Mutating an antibody Fv against Chlamydiia HPr

A helix-borne glutamate, with an aspartate one turn along, gives an acidic character to this site on the Chlamydiia phosphocarrier protein HPr. Beside them lie alanine, phenylalanine, cysteine and leucine side chains. All structures here are predictions, and every verdict on binding is computed from them rather than measured.

Target: MSIQSPMERCKAKGIFVVRNERGLHTRPSTEIVKCAAAFKSDVRLTYQKTEVNAKSLLGILMLAATRGSRISVTATGDDAQQAVETLLDLARNKFNINY

Starting Fv: VH: EVQLQQSGAELVKPGASVKLSCKASGYTDTPSFIHWVKQRPGRGLEWIGRIFTKLNITKYNEKFKSKATLTVDKPSSTAYMQLSSLTSEDSAVYYCARQTIVRGSRLDYWGQGTTLTVSS VL: QAVVTQESALTTSPGETVTLTCRSSTGAVTESNYANWVQEKPDHLFTGLIGGTSYRFPGVPARFSGSLIGNKAALTITGAQTEDEAIYFCALNLNFDEVFGGGTKLTVL

Computed backbone of the complex, before any changes:
Amino acid sequence: MSIQSPMERCKAKGIFVVRNERGLHTRPSTEIVKCAAAFKSDVRLTYQKTEVNAKSLLGILMLAATRGSRISVTATGDDAQQAVETLLDLARNKFNINY
Amino acid sequence: EVQLQQSGAELVKPGASVKLSCKASGYTDTPSFIHWVKQRPGRGLEWIGRIFTKLNITKYNEKFKSKATLTVDKPSSTAYMQLSSLTSEDSAVYYCARQTIVRGSRLDYWGQGTTLTVSS
Amino acid sequence: QAVVTQESALTTSPGETVTLTCRSSTGAVTESNYANWVQEKPDHLFTGLIGGTSYRFPGVPARFSGSLIGNKAALTITGAQTEDEAIYFCALNLNFDEVFGGGTKLTVL
């Protein structure tokens, strides 16, 4: 009997730079949660050795990431690549927030 | 059964804009991407971009960034691509294709294509 | 700018095994390039076959398989059939863009 876990076989990673003038405040953090929650993968953000769940608003806010911060994104699961790609696409557009 | 039905052929003049459509049917509530691909006569395929339909998050091939605009109308399950400032180089067949967010997913279901002719 | 290269044409016979390849100008093709194989039949009929290197989409005949061979992505048709005569494109995810190869015309005689 196979003990294979599809989520454990697929991993992806990427990096984005926070471009929002006020950093990852509540609104861009909410957009991150909405995006990450669309995917079944476990999605993590890492900043300065602190790793948080990308589906947790409080977790993301606790990063205290400011403009210019480099955020590492990692995901594990069948849709891991799509989760990372989409988060990076979203971040590239400043989470649809001009401040 | 997923089907992507694209709008009919277009004959337009240089300088105009056109909006092509791609209607999905048989769609589950599973989030997905719609990709757009250009095929020139007798040649290969060029990727234009993708849109994550649930959240309207887009990525463009840099080559097409000032040419194409991708949108989606969620109530009608219809994706759109607008092409602006048309030239003869834009004459091609344009496809929409679906990517699901499940394992191995890349372009699985394709529309039938829309032929665009830009004629001076 | 990355180029994805495929054989321009291959000929096989019914019942034979044929392998199509897909190479990237940027380096070796890996699992992180999520190779995608798509079949084009006459009148612009496109059908996805393989995604993520080796995942066969539902409904695709078992004779189609995907793999990495050396530094390339590969599509293998084990026991080719006359209806497999088509153009086969690969696409690679290169730096989060999709890049298509030029396509391989497969003739089954």
């Amino acid at each position: 009997m196979s003990i294979q876990s599809p989520m454990e076989r697929c991993k992806a990673k990427g990096i984005f730079v926070v471009r929002n003038e006020r950093g990852l405040h509540t609104r861009p953090s909410t957009e991150i949660v909405k995006c990450a929650a669309a995917f079944k993968s476990d999605v993590r953000l890492t900043y300065q050795k602190t790793e948080v769940n990308a589906k947790s608003l409080l977790g993301i806010l606790m990063l205290a990431a400011t403009r210019g911060s480099r955020i590492s994104v990692t995901a594990t699961g069948d849709d891991a690549q799509q989760a990372v790609e989409t988060l990076l696409d979203l971040a590239r557009n400043k989470f649809n927030i001009n401040y | 059964e997923v089907q992507l039905q694209q709008s009919g052929a277009e004959l337009v003049k240089p300088g105009a804009s056109v909006k092509l459509s791609c209607k999905a049917s048989g769609y589950t509530d599973t989030p997905s991407f719609i990709h757009w691909v250009k095929q020139r006569p007798g040649r290969g395929l060029e990727w234009i971009g993708r849109i994550f339909t649930k959240l309207n998050i887009t990525k463009y091939n840099e080559k097409f960034k000032s040419k194409a605009t991708l949108t989606v109308d969620k109530p009608s399950s219809t994706a759109y691509m607008q092409l602006s400032s048309l030239t003869s180089e834009d004459s091609a067949v344009y496809y929409c294709a679906r990517q699901t967010i499940v394992r191995g997913s890349r372009l699985d279901y394709w529309g039938q294509g829309t032929t665009l002719t830009v004629s001076s | 700018q990355a180029v994805v290269t495929q054989e321009s044409a291959l000929t096989t016979s019914p019942g034979e095994t044929v392998t199509l390849t897909c190479r990237s100008s940027t380096g070796a093709v890996t699992e992180s390039n999520y190779a995608n194989w798509v079949q084009e039949k006459p009148d612009h009929l496109f059908t996805g076959l393989i995604g993520g290197t080796s995942y066969r989409f539902p409904g695709v005949p078992a004779r189609f398989s995907g793999s990495l061979i050396g530094n390339k992505a590969a599509l293998t048709i084990t026991g080719a059939q006359t209806e497999d005569e088509a153009i086969y494109f690969c696409a690679l995810n290169l730096n989060f863009d999709e890049v298509f190869g030029g396509g391989t015309k497969l003739t089954v005689l």

Antibody residues carry HC or LC for heavy or light chain, numbered sequentially along each; untagged residues are the target's. At the outset, HC CDR2 covers Cys35, Ala38, Phe39, Thr86 and Leu90, while HC Arg106 pairs with Glu85 and HC Arg50 with Asp89. Each candidate is compared with the parent, the best design so far.

Candidate 1. Note on HC p.Leu55Ala/p.Ser105Arg: predicted binding goes down sharply. In CDR2, HC Leu55 rests against Cys35, whereas alanine offers only a backbone hydrogen bond to Asn96. In CDR3, the arginine gives up the serine's hydrogen bond to Gln82 and finds no steady partner; HC Ile101 also leaves Gln82. Either mutation could be responsible. The parent stays.

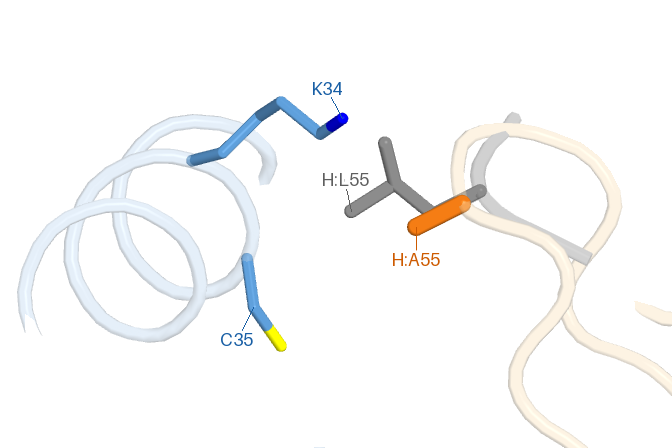
HC p.Leu55Ala beside Lys34 and Cys35, with the old side chain gray, the new one orange and target residues blue. Throughout, dashed lines are the polar contacts of just the one model drawn; the text goes by what most predictions agree on, which may be fewer bonds.

Candidate 2. HC p.Leu55Ser leaves the Fv a much weaker predicted binder. The Cys35 contact disappears and nothing steady replaces it. Serine is short and polar, so the likely cost is the leucine's nonpolar reach to that helix. The mutation is dropped.

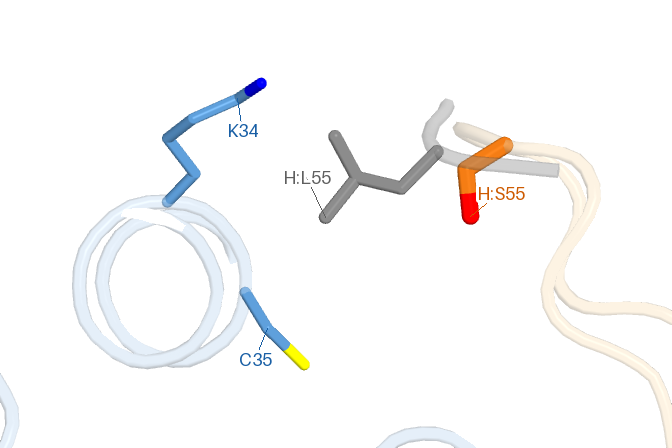
HC p.Leu55Ser with target Lys34 and Cys35.

Candidate 3. LC p.Tyr34Gln makes predicted binding stronger. This CDR1 position lies against Gln81 with either side chain. Around Glu85, the salt bridge from HC Arg106 goes, but so does the close approach of the like-charged LC Glu98. A flexible amide may suit this polar spot, though the contacts do not clearly explain the gain. This becomes the parent.

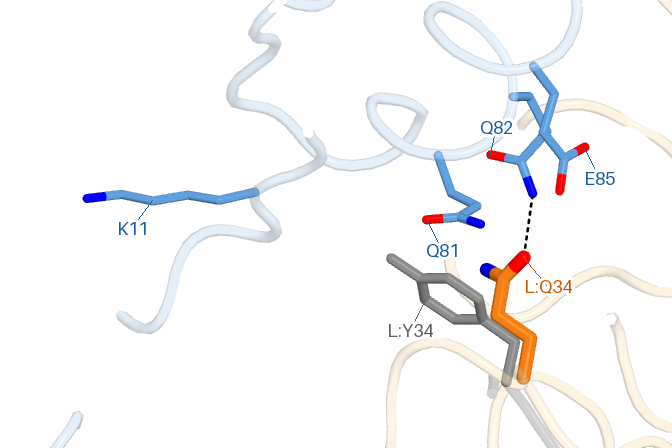
LC p.Tyr34Gln among target Lys11, Gln81, Gln82 and Glu85.

Candidate 4. Note on HC p.Phe33Lys/p.Ser105Ala: predicted binding goes up. In CDR1, the phenylalanine leans on Gln82; the lysine forms a salt bridge with Glu85 and lies along Thr86, hydrogen-bonding to it. HC Arg50 and HC Gln99 also engage Glu85, and the HC Thr58 backbone bonds to Asn93. HC position 105 has no steady contact in either parent or candidate. Placing a cation by the acid plausibly helps, but the lysine is not tested alone. Both mutations carry forward.

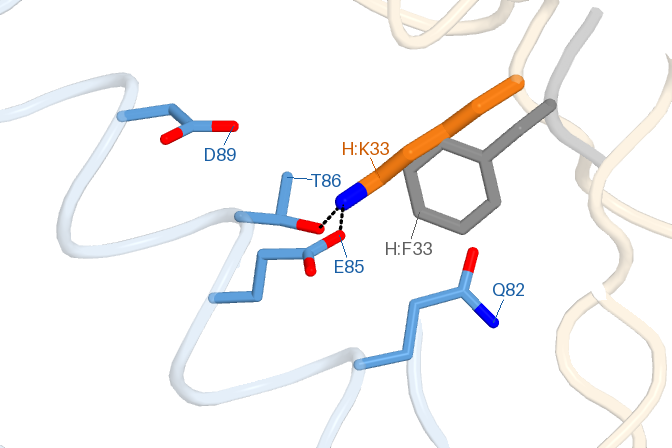
HC p.Phe33Lys with target Gln82, Glu85, Thr86 and Asp89.

Candidate 5. HC p.Ile101Leu with LC p.Phe96Thr leaves the Fv an about equally good predicted binder. In HC CDR3, leucine keeps the Phe39 contact and trades Gln82 for Asp79. In LC CDR3, threonine gives up the ring's contact with Leu88 but touches and hydrogen-bonds to Arg92. These exchanges may roughly balance. The parent is unchanged.

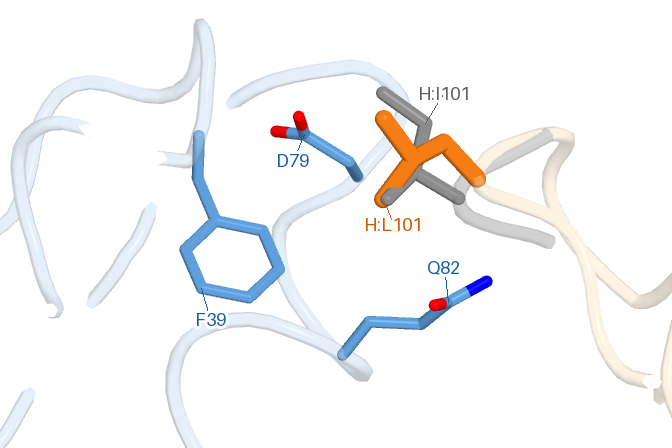
HC p.Ile101Leu near target Phe39, Asp79 and Gln82.

Candidate 6. HC p.Leu55Val/p.Ile101Ser makes predicted binding far weaker. Where HC Leu55 meets both Lys34 and Cys35, valine only grazes Lys34. The serine loses Phe39 and merely brushes Asp78, Asp79 and Gln82. Two hydrophobic contacts shrink together, and candidate 2 suggests the first could be enough to explain the fall. Neither mutation is kept.

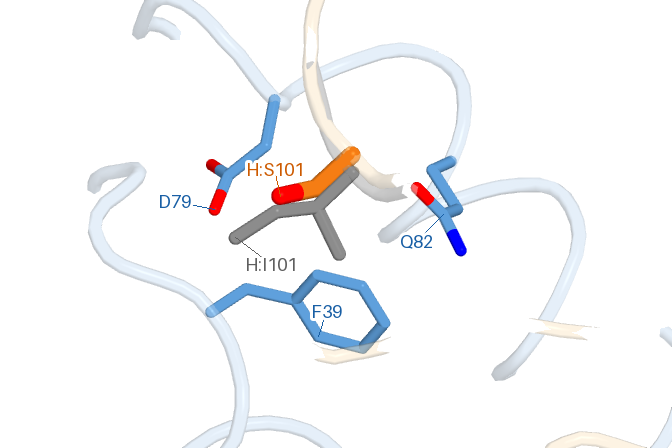
HC p.Ile101Ser near target Phe39, Asp79 and Gln82.

Candidate 7. Note on HC p.Lys33Tyr/p.Ile34Met: predicted binding goes down. Tyrosine sits against Gln82 and hydrogen-bonds to its backbone and to Thr86, but the Glu85 salt bridge is lost, as is the bond from HC Gln99 to Glu85. The adjacent CDR1 residue, HC 34, has no steady target contact in either form. A bulky ring may fit poorly here, although an internal effect of the methionine is also possible. The parent stays.

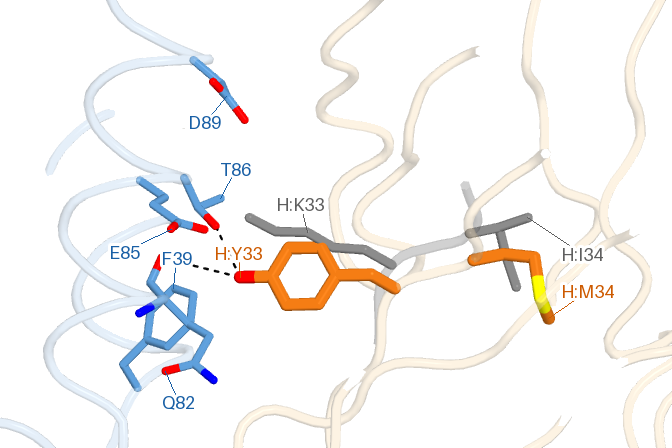
HC p.Lys33Tyr/p.Ile34Met with target Phe39, Gln82, Glu85, Thr86 and Asp89.

Candidate 8. HC p.Arg103Ile leaves predicted binding about as good as before. This CDR3 residue shifts its contact from Cys10 to Arg9, both outside the main patch. Since a charged side chain gives way to a hydrophobic one with little effect, the position probably contributes little. The mutation is not adopted.

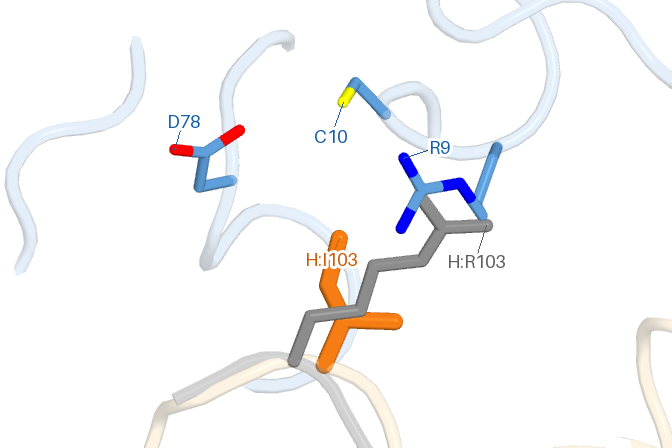
HC p.Arg103Ile with target Arg9, Cys10 and Asp78.

Candidate 9. HC p.Arg50Tyr with LC p.Phe96Ser makes predicted binding much weaker. The CDR2 arginine forms salt bridges with both Glu85 and Asp89; neutral tyrosine touches and hydrogen-bonds to Asp89 alone. The serine loses Leu88 and scarcely reaches Arg92. HC Ile57, HC Thr58 and HC Lys59 each lose a contact too, while LC Gln34 gains a bond to Glu85. Candidate 5 tolerates a small polar residue at LC 96, so suspicion falls on losing the arginine, without proof. Both mutations are discarded.

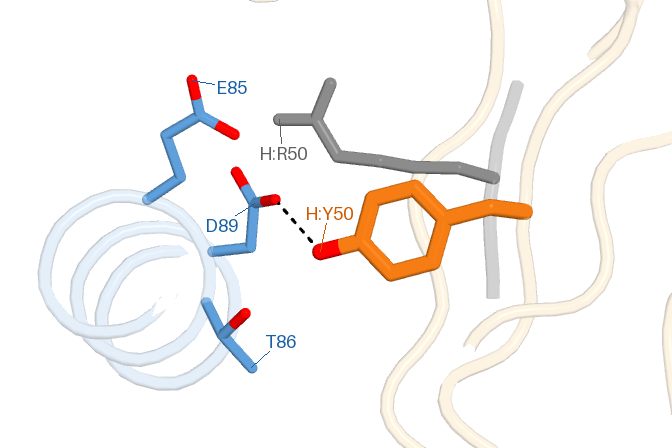
HC p.Arg50Tyr facing target Glu85, Thr86 and Asp89.

Candidate 10. Note on HC p.Lys33Thr/p.Thr100Ser: predicted binding stays roughly put. Threonine replaces the lysine's links to Glu85 and Thr86 with a hydrogen bond to Gln82. In CDR3, HC position 100 goes from a backbone bond with Gln82 to a faint touch. The lysine's salt bridge thus looks dispensable, and replacing the aromatic ring may matter more to candidate 4 than adding charge. The parent remains.

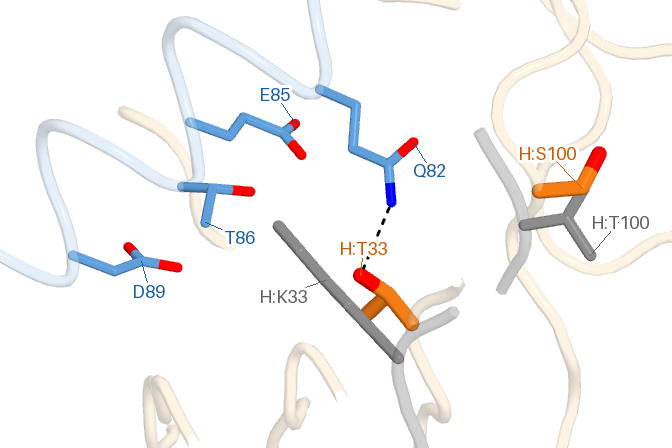
HC p.Lys33Thr/p.Thr100Ser with target Gln82, Glu85, Thr86 and Asp89.

Candidate 11. HC p.Lys54Met/p.Arg103Gly leaves the Fv a similarly good binder in the prediction. In CDR2, methionine settles against Ala38, which the lysine hardly reaches. Glycine loses Cys10 and just skims Asp78. Either neither change matters much, or a small gain offsets a small loss. The pair is not carried forward.

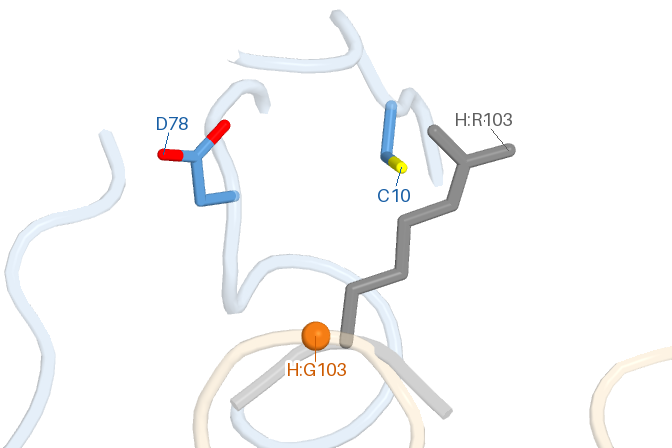
HC p.Arg103Gly near target Cys10 and Asp78.

Candidate 12. HC p.Ile101Trp with LC p.Gln34His makes predicted binding essentially no different. Tryptophan lies against Asp79 instead of Phe39 and Gln82, while histidine keeps the Gln81 contact and adds a hydrogen bond to it. The Phe39 contact from HC 101 seems replaceable, unless the new bond masks its loss. The parent stays.

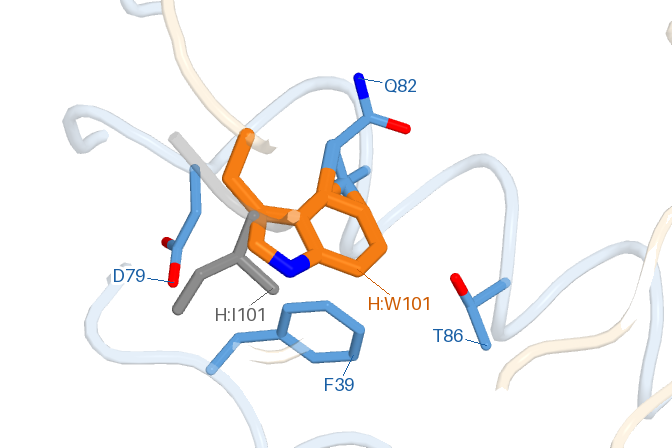
HC p.Ile101Trp among target Phe39, Asp79, Gln82 and Thr86.

Candidate 13. Note on HC p.Phe52Gly/p.Ile57Leu: predicted binding goes down. Both residues sit in CDR2. The phenylalanine spans Ala38, Phe39 and Thr86, and glycine holds none of them. The leucine keeps Asp89 and Leu90 and reaches Asn93, but loses Cys35 and Thr86. The Fv shifts on the target, and HC Leu55 leaves Cys35. Hollowing out this nonpolar cluster probably unseats the loop, though the two effects cannot be separated. Neither mutation is kept.

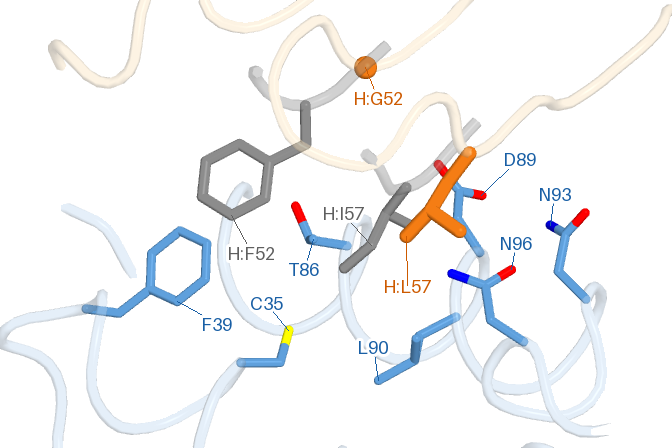
HC p.Phe52Gly/p.Ile57Leu with target Cys35, Phe39, Thr86, Asp89, Leu90 and Asn93.

Candidate 14. HC p.Leu55Ala leaves the Fv a far weaker predicted binder. Contacts with Lys34 and Cys35 give way to a glancing one with Asn96. Alanine is nonpolar yet fares as badly as serine, which suggests that reach matters here. The parent keeps its leucine.

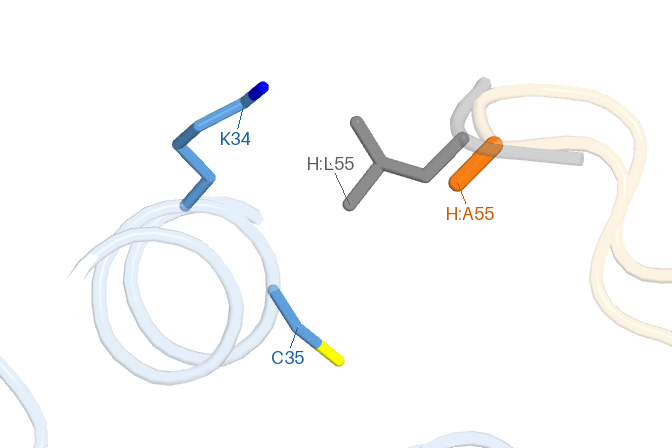
HC p.Leu55Ala beside target Lys34 and Cys35.

Candidate 15. HC p.Leu55Tyr makes predicted binding much weaker. The ring lies against Leu90 instead of Lys34 and Cys35, and HC Phe52 loses Ala38. With both smaller and larger side chains faring poorly, the spot appears to need leucine's particular size and shape. The mutation is dropped.

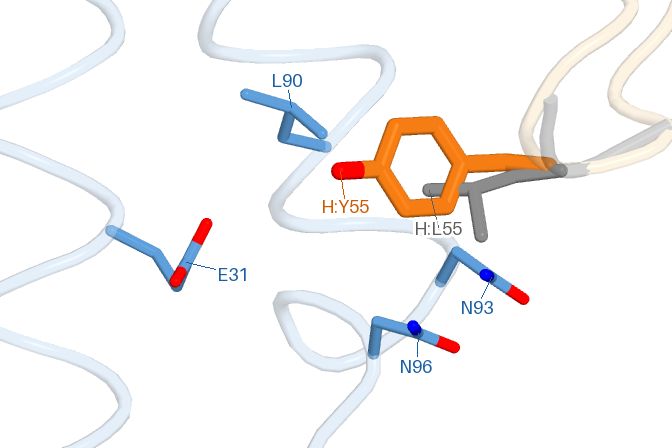
HC p.Leu55Tyr with target Glu31, Leu90, Asn93 and Asn96, the old binder overlaid on the new pose.

Candidate 16. Note on HC p.Arg103Gly with LC p.Phe96Tyr: predicted binding goes up. Glycine drops the Cys10 contact. Tyrosine retains Leu88 and extends to Glu85 and Arg92, where its hydroxyl may suit the charged surroundings. HC Lys33 gains a hydrogen bond to Gln82 and HC Lys54 meets Ala38, while LC Gln34 leaves Gln81. Given candidates 8 and 11, the tyrosine is the likelier contributor, but it is not isolated. This becomes the parent.

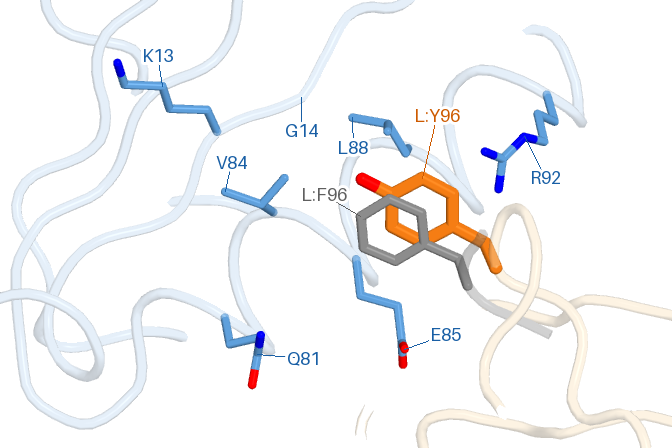
LC p.Phe96Tyr among target Gln81, Val84, Glu85, Leu88 and Arg92.

Candidate 17. HC p.Phe52Val leaves the Fv a much weaker predicted binder. Valine loses Ala38 and Phe39 and only grazes Thr86. The Fv shifts, with HC Leu55 taking over Ala38 from HC Lys54. This single mutation suggests that the ring's broad surface seats the loop. Why the drop exceeds that of candidate 13, from a different parent, is unclear. The parent stays.

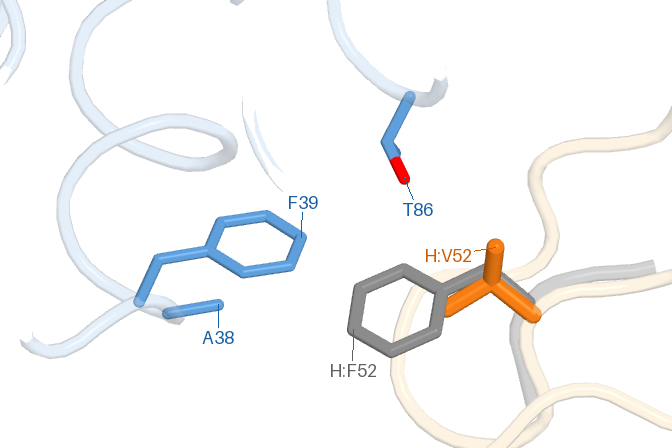
HC p.Phe52Val facing target Ala38, Phe39 and Thr86.

Candidate 18. LC p.Ser54Trp makes predicted binding about the same. Neither side chain at this CDR2 position has a steady target contact, so the added bulk apparently goes unused. Elsewhere, HC Ile101 picks up Asp79. The mutation is not adopted.

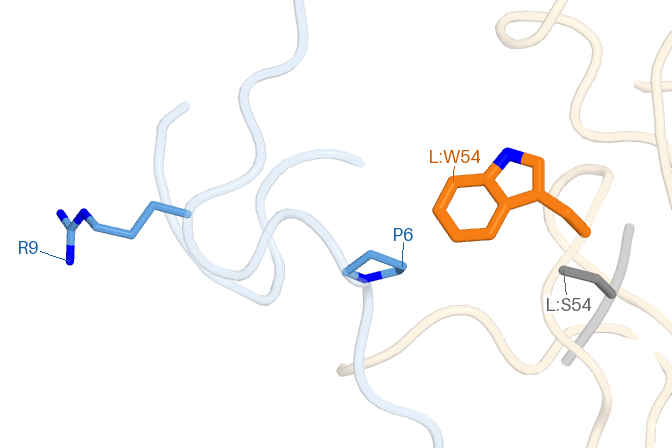
LC p.Ser54Trp with target Pro6 and Arg9.

The best design is candidate 16, carrying HC p.Phe33Lys/p.Ser105Ala/p.Arg103Gly and LC p.Tyr34Gln/p.Phe96Tyr. Its interface is confidently modelled, and it is predicted to bind far better than the starting Fv.

Final Fv: VH: EVQLQQSGAELVKPGASVKLSCKASGYTDTPSKIHWVKQRPGRGLEWIGRIFTKLNITKYNEKFKSKATLTVDKPSSTAYMQLSSLTSEDSAVYYCARQTIVGGARLDYWGQGTTLTVSS VL: QAVVTQESALTTSPGETVTLTCRSSTGAVTESNQANWVQEKPDHLFTGLIGGTSYRFPGVPARFSGSLIGNKAALTITGAQTEDEAIYFCALNLNYDEVFGGGTKLTVL

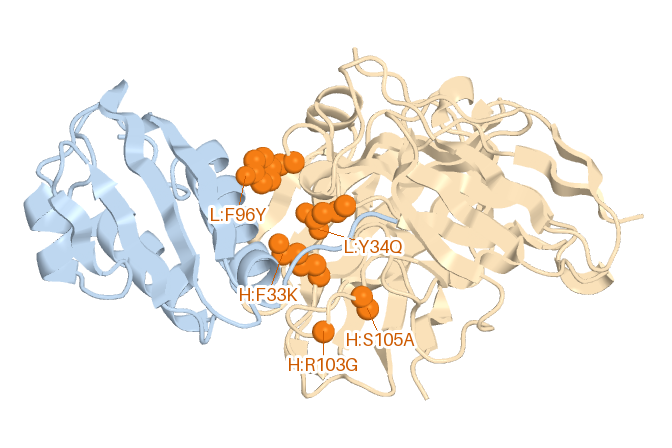
The whole final complex, target pale blue and binder pale orange, with side chains that differ from the start as orange spheres.

The predictions favor close-fitting hydrophobic side chains over the nonpolar patch: leucine at HC 55 against Cys35, and phenylalanine at HC 52 across Ala38, Phe39 and Thr86. These have the clearest support, from single mutations. HC Ile57 completes the cluster by reaching Leu90.

At the acidic patch, they favor arginine at HC 50 bridging Glu85 and Asp89, lysine or threonine over an aromatic at HC 33, and tyrosine at LC 96 spanning Glu85, Leu88 and Arg92, all inferred from paired mutations. At LC 34, glutamine is preferred to tyrosine. HC 54, HC 103 and LC 54 look permissive, and HC 101 appears to accept other large hydrophobic residues.

The changes to avoid are shrinking or enlarging HC Leu55, removing the HC Phe52 ring and, probably, neutralizing HC Arg50.